Q: The target is a PepSY domain-containing protein from Bacillaceae.

Target sequence: MSKKEEDKIVQRSTQLAKAYFKEKLGYEIIVNKHEFTSRTNGTEIFIYGYEKGDKENKVSATIDYSGDEYKVQMVGIDKKVK

Starting nanobody sequence: QVQLQESGGGLVQPGGSLRLSCAASGSTSNILAMGWYRQVPGKERELVATITRDGRTRFADSARGRFTISRGNAKNTVYLQMNNLKPEDTAVYYCWSLWNYRLVGETWGQGTQVTVSS

Predicted starting complex, target first:
Amino acid sequence: MSKKEEDKIVQRSTQLAKAYFKEKLGYEIIVNKHEFTSRTNGTEIFIYGYEKGDKENKVSATIDYSGDEYKVQMVGIDKKVK
Amino acid sequence: QVQLQESGGGLVQPGGSLRLSCAASGSTSNILAMGWYRQVPGKERELVATITRDGRTRFADSARGRFTISRGNAKNTVYLQMNNLKPEDTAVYYCWSLWNYRLVGETWGQGTQVTVSS
């Protein structure tokens, strides 16, 4: 996958994640990291960030970019599991 | 699977108060957040308030300062206290939950009518 293609996926996925957190939870987020799941056959990107004004409120989204419409598949919002 | 059971809607005068409640059952350990949305006929559902599992809350601008959201002792029940109600708050209010199982999912309640009219 070319660098141009990767940059487009990152940009579109970042915007989808920002919209998702705003619309579902009312969070404005700052995205600060991304990670593709695989060099080959992978169709998911992980978007990481935190709530604007609260860097301790870390968030994540897993986004499927395989189709014309990107889809949020998983989200992370609670860093305490217990 | 998460199921939601709502109550507390009704008819009130402007300036009045109502308290909505929503109890979740089923796979409640997978719930990430709960809250309320509302819908006026012909318009899209809009967020009113959310509360995450760790207790963080957010409100739509129209609700800020007038509404509060809280959880019951068992943490599977959420309450929306609505004060100083206005005619523009008239809508169907839907309880909502966000959960992860294998994929992210949402559950909606059946809705409860809130009507604010003189």

Every structure and binding outcome here is predicted, not measured.

What does Thr52Ile do in the binder's CDR2?

A: Thr52 rests against the target's Ile77. The mutant is about as likely to bind as the starting design, by the model, so threonine stays. Isoleucine meets target Tyr27 instead, apparently trading one contact for another of similar worth.

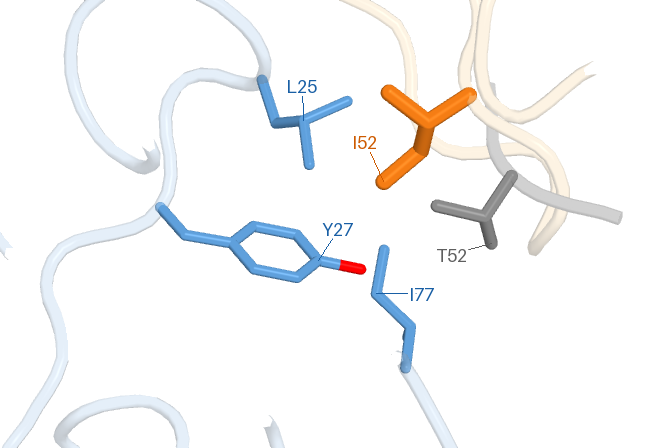
Thr52Ile, with the old side chain in gray, the new one in orange, and target Leu25, Tyr27 and Ile77 in blue. Each close-up shows one of several predicted models, with close polar atoms joined by dashes; the text goes by what most predictions agree on, which may be fewer bonds.

Q: And an aromatic ring there, Thr52Phe?

A: This replaces the same threonine beside target Ile77. The model rates the mutant less likely to bind, and it is dropped. The ring reaches target Leu25, Tyr27 and Ile77, but binder Thr50 loses its packing and hydrogen bond with Leu25. The site seems to have room for isoleucine, while a ring disturbs its neighbor.

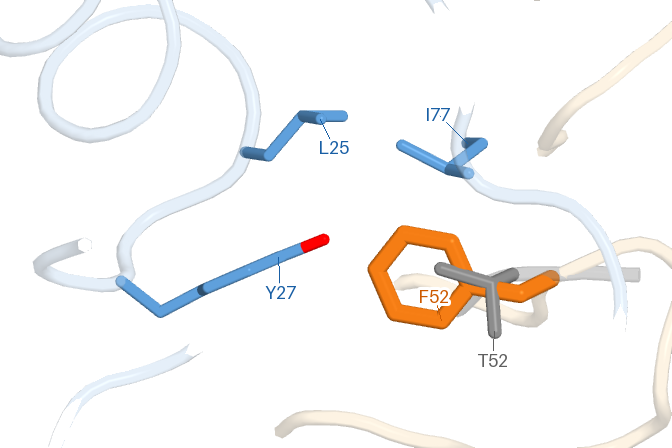
Thr52Phe with target Leu25, Tyr27 and Ile77.

Q: What about Glu106Trp in CDR3?

A: Glu106 lies against target Lys24 and forms a salt bridge with it. The predicted chance of binding is essentially unchanged, so glutamate stays. Tryptophan still touches Lys24, and binder Leu98 and Val104 gain hydrophobic contacts. These may offset the loss of the salt bridge and of several contacts nearby.

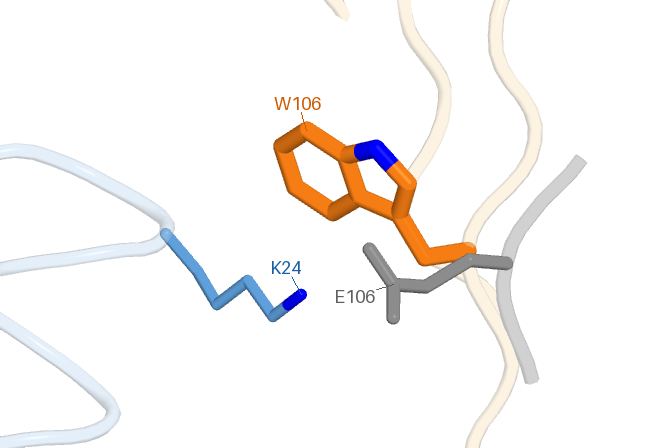
Glu106Trp beside target Lys24.

Q: What happens with Leu98Gly, also in CDR3?

A: Leu98 only grazes target Tyr20 and Val75. By the model, the mutant is far less likely to bind, and leucine is retained. The nanobody can no longer be placed reliably on the target. Such light contacts do not explain this; perhaps leucine supports the shape of CDR3, which flexible glycine could loosen.

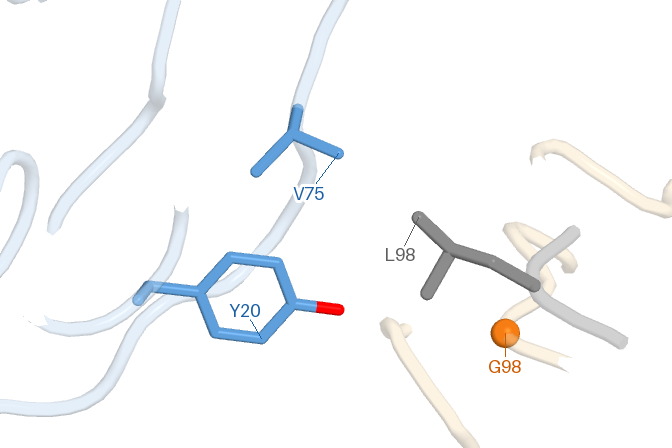
Leu98Gly with target Tyr20 and Val75.

Q: How does Arg58Asn in CDR2 fare?

A: Arg58 leans on target Tyr27 and pairs with the charge of target Glu51. This mutant is more likely to bind, by the model, and becomes the current lead. Asparagine gives up the salt bridge but hydrogen-bonds to the backbone of target Leu25 and Gly26, nestling against Gly26 and Tyr27. Binder Asp54 also no longer sits near the like charge of target Asp78. A shorter, neutral side chain may fit this target loop better.

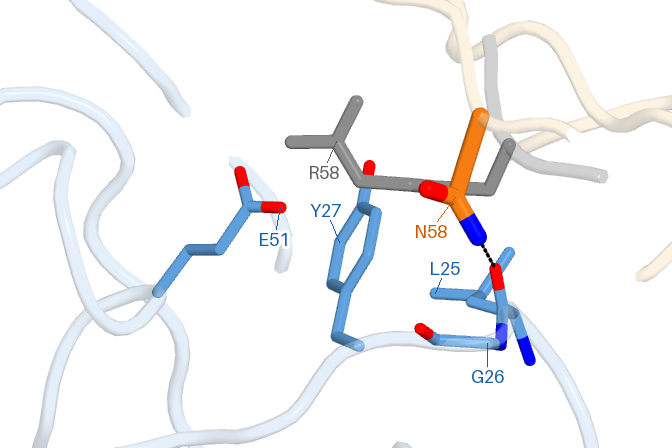
Arg58Asn with target Leu25, Gly26, Tyr27 and Glu51.

Q: What does Leu103Pro do in CDR3?

A: Leu103 sits against target Gln73. The mutant is predicted to be less likely to bind than the current lead and is set aside. Proline keeps that contact, and binder Arg102 even gains a salt bridge to target Glu44, so the contacts leave the decline unexplained. Proline may strain the backbone where binder Val104 pairs with the target strand.

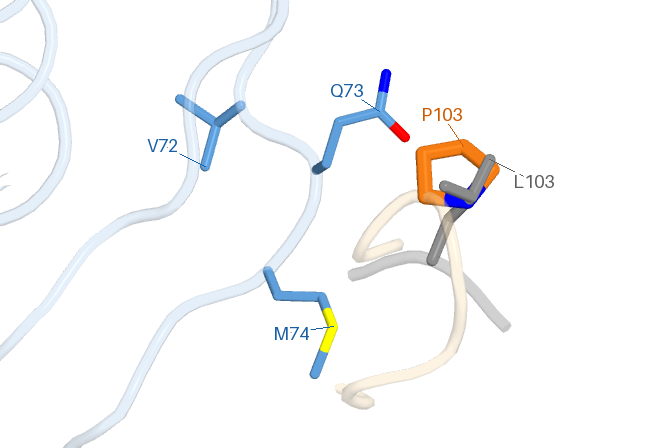
Leu103Pro alongside target Val72, Gln73 and Met74.

Q: And Trp96Gln, at the base of CDR3?

A: Trp96 covers target Lys24 and Leu25 at the end of a helix. Binding becomes far less likely in the model, so tryptophan stays. No dependable arrangement of the complex emerges. A smaller, polar glutamine probably cannot replace the broad ring against the leucine and the lysine's hydrocarbon stem.

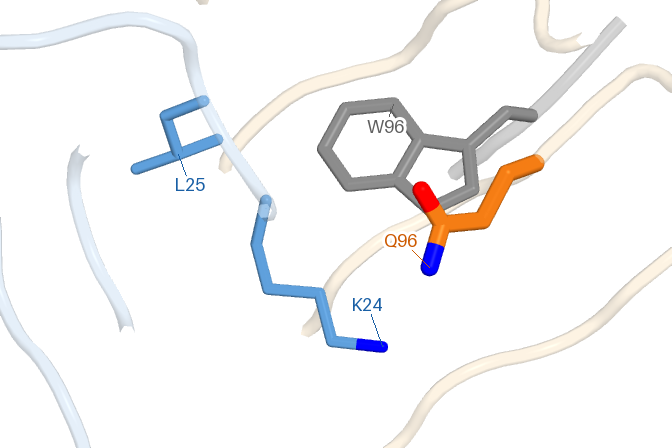
Trp96Gln with target Lys24 and Leu25.

Q: What about Arg56Val in CDR2?

A: On the target, Arg56 touches Tyr27, hydrogen-bonds to Asn57 and forms a salt bridge with Glu51. The model finds this mutant far less likely to bind, and the current lead stands. Its placement is too uncertain to assign new contacts. With CDR2 as it is in this lead, the loop may depend on arginine's charge or reach.

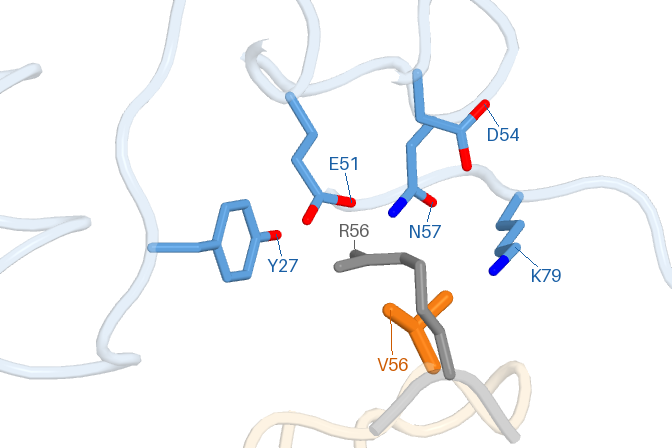
Arg56Val with target Tyr27, Glu51, Asp54, Asn57 and Lys79.

Q: What comes of Asp54Gly in the same binder loop?

A: Binder Asp54 lightly brushes target Ile77, Asp78 and Lys79. By the model, binding is more likely, so the current lead now carries Asp54Gly along with Arg58Asn. Glycine makes only faint contact with target Lys79 and Val81. The benefit may come from removing a negative charge in the neighborhood of target Asp78, though the contacts do not settle it.

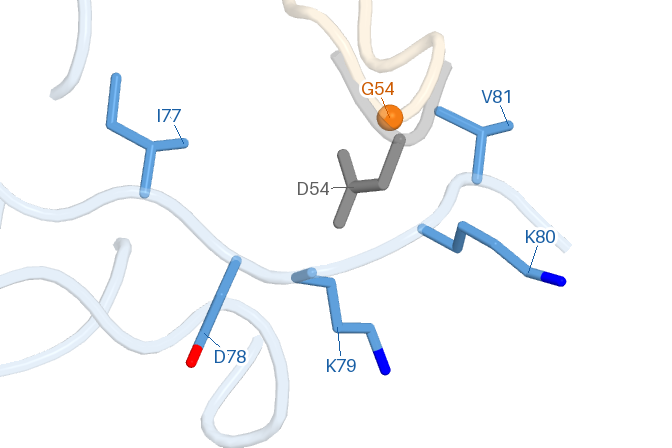
Asp54Gly beside the target stretch from Ile77 to Val81.

Q: What if that glycine becomes threonine, Gly54Thr?

A: Gly54 just skims target Lys79 and Val81. The mutant is about as likely to bind as the current lead in the prediction, and glycine stays. Threonine has no lasting contact with the target. This suggests that being rid of aspartate matters more here than glycine's flexibility.

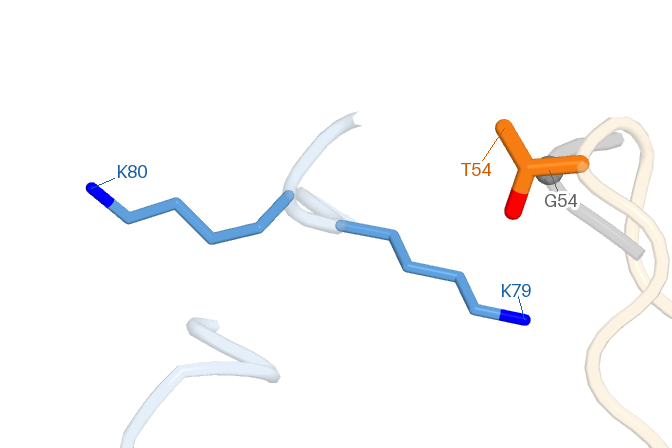
Gly54Thr with target Lys79 and Lys80.

Q: How about Leu32Pro in CDR1?

A: Leu32 has only glancing contact with target Val75 and Ile77. The mutant comes out far less likely to bind in the model and is discarded. Proline still grazes Ile77, and binder Gly54 and Val104 gain contacts, so the interface offers no clear explanation. Proline restricts the backbone and lacks an amide hydrogen, which may distort the end of CDR1.

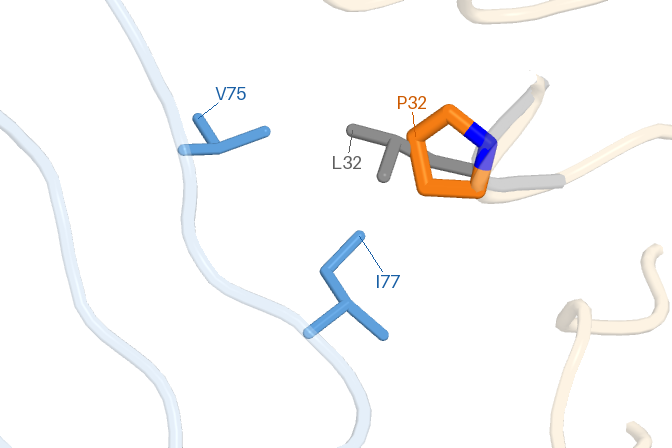
Leu32Pro with target Val75 and Ile77.

Q: What does Asn58Met do?

A: In the current lead, binder Asn58 sits against target Gly26 and hydrogen-bonds to its backbone. The modelled likelihood of binding hardly moves, so asparagine is kept. Methionine lies against target Tyr27 instead. Hydrophobic contact can apparently stand in for the hydrogen bond, which fits a site that accepts different neutral side chains.

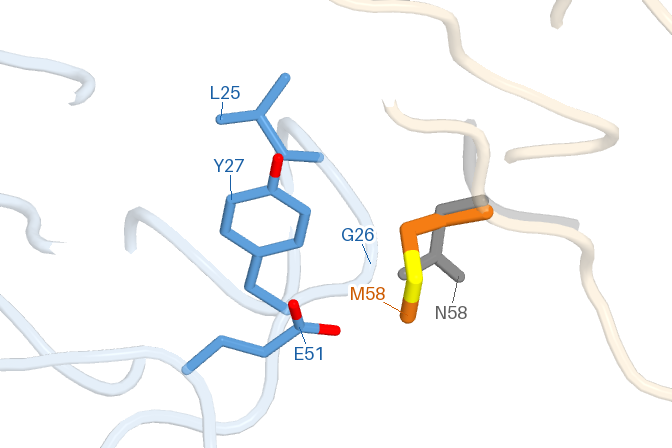
Asn58Met with target Leu25, Gly26, Tyr27 and Glu51.

Q: And Tyr101Phe in CDR3?

A: Tyr101 makes no consistent contact with the target. Without its hydroxyl, the binder is about equally likely to bind, by the model, and the mutation is not kept. Phenylalanine brushes target Met74, and CDR2 gains hydrogen bonds to target Asp78 and Asn57 without a clear benefit. The hydroxyl seems dispensable.

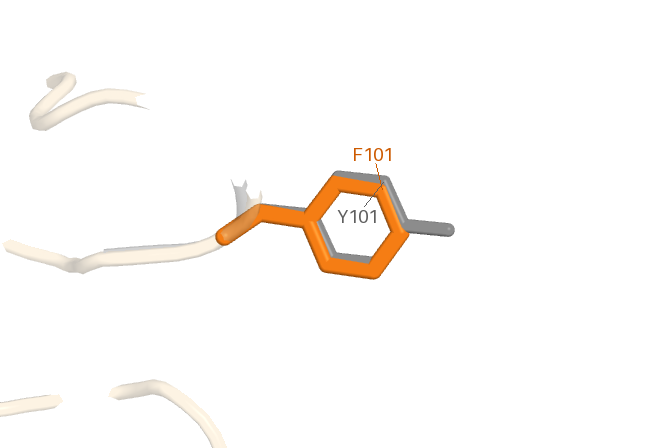
Tyr101Phe, with no target residue close enough to be drawn.

Q: What about a charged side chain in CDR3, Leu98Arg?

A: Leu98 still sits at the edge of target Tyr20 and Val75. The prediction makes this mutant far less likely to bind, so leucine remains. There is no trustworthy placement from which to read contacts. Since glycine and arginine both fare badly, the position probably needs a moderately sized hydrophobic side chain, perhaps to brace CDR3.

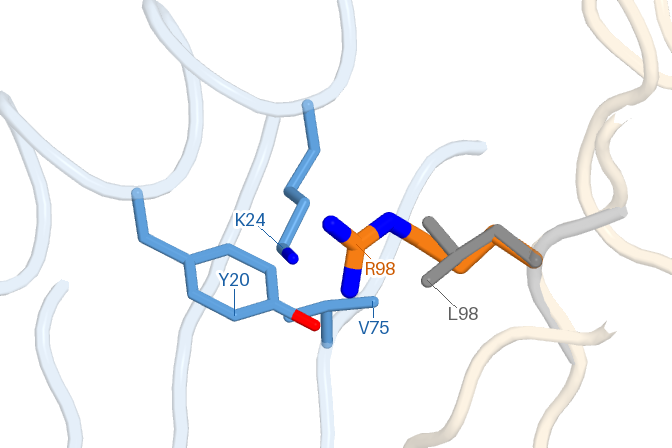
Leu98Arg, overlaid on the earlier design's bound position, with target Tyr20, Lys24 and Val75.

Q: How does Thr57Gln in CDR2 turn out?

A: Binder Thr57 has no regular partner on the target. The model sees the mutant as neither more nor less likely to bind, leaving the current lead unchanged. Glutamine finds no partner either, so the position appears to lie outside the interface.

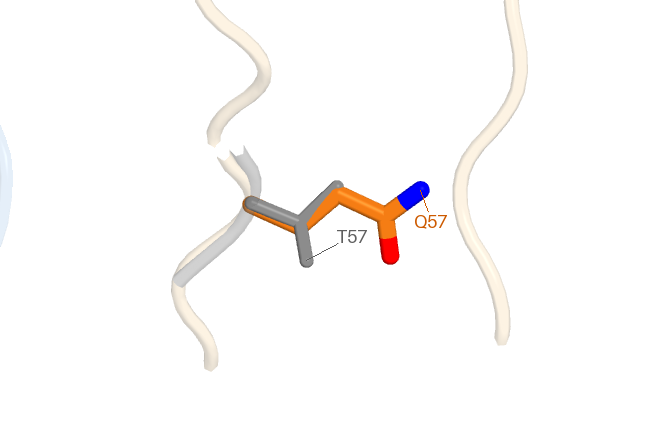
Thr57Gln, with no target residue near enough to show.

Q: What happens with Arg56Tyr?

A: Binder Arg56 now lies against target Tyr27 and Asn57 and forms salt bridges with target Glu51 and Asp54, but it is also near the positive charge of target Lys79. Binding is predicted to be about as likely as before, so arginine stays. Tyrosine hydrogen-bonds to target Asp54 and touches Asn57 and Lys79. Those contacts and relief from repulsion may balance the lost salt bridges.

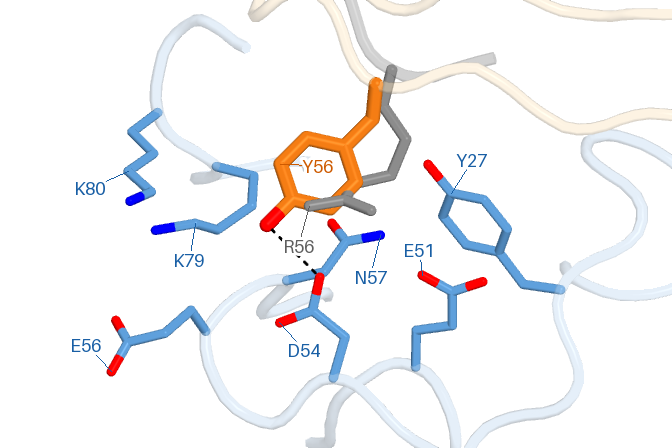
Arg56Tyr with target residues including Tyr27, Glu51, Asp54, Asn57 and Lys79.

Q: And Arg56Val, this time on the current lead?

A: Arg56 has the same salt bridges to target Glu51 and Asp54, and the same closeness to target Lys79. The mutant is more likely to bind, by the model, and becomes the current lead. Valine rests against Lys79, replacing a meeting of like charges with a nonpolar contact. The earlier lead, where this mutation made predicted binding far less likely, differed only in having aspartate at binder position 54. Arginine may have been offsetting that charge, or glycine may let the loop settle so that valine reaches Lys79.

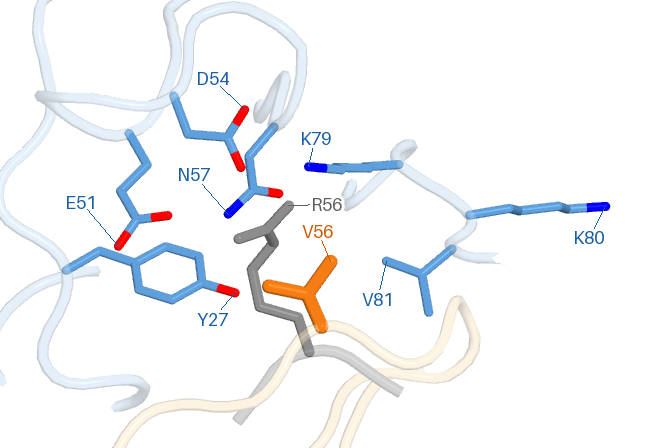
Arg56Val with target Tyr27, Glu51, Asp54, Asn57 and Lys79 through Val81.

Q: Which design is best overall?

A: It is the nanobody carrying Asp54Gly, Arg56Val and Arg58Asn, all in CDR2. By the model, it is far more likely to bind than the starting design, and its interface is predicted with confidence.

Final sequence: QVQLQESGGGLVQPGGSLRLSCAASGSTSNILAMGWYRQVPGKERELVATITRGGVTNFADSARGRFTISRGNAKNTVYLQMNNLKPEDTAVYYCWSLWNYRLVGETWGQGTQVTVSS

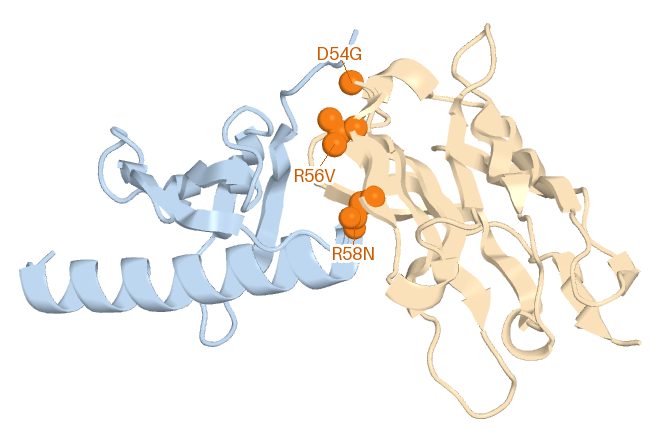
The final complex, with the target in pale blue, the binder in pale orange, and side chains that differ from the start as orange spheres.

Q: What does this target want from a binder?

A: The predictions favor a hydrophobic cover for the end of the target's helix. Binder Trp96 spans target Lys24 and Leu25, while binder Leu47 and Thr50 also meet Leu25, and binder Tyr37 hydrogen-bonds to the backbone of target Glu23 and Lys24. Binder Glu106 pairs with Lys24, though tryptophan serves about equally. Along the target strand from Val72 to Val75, binder Asn100, Leu103 and Val104 supply packing, with Asn100 and Val104 also hydrogen-bonding to its backbone.

In CDR2, the predictions favor uncharged residues: threonine or isoleucine at 52, glycine or threonine at 54, and asparagine or methionine at 58. Valine suits position 56 once glycine has replaced binder Asp54, and in that combination Gly54 makes a backbone hydrogen bond with target Val81.

They disfavor phenylalanine at binder position 52, proline at 32 or 103, glutamine at 96, and glycine or arginine at 98. Binder Leu32 and Leu98 are worth keeping even where their contact with the target looks slight.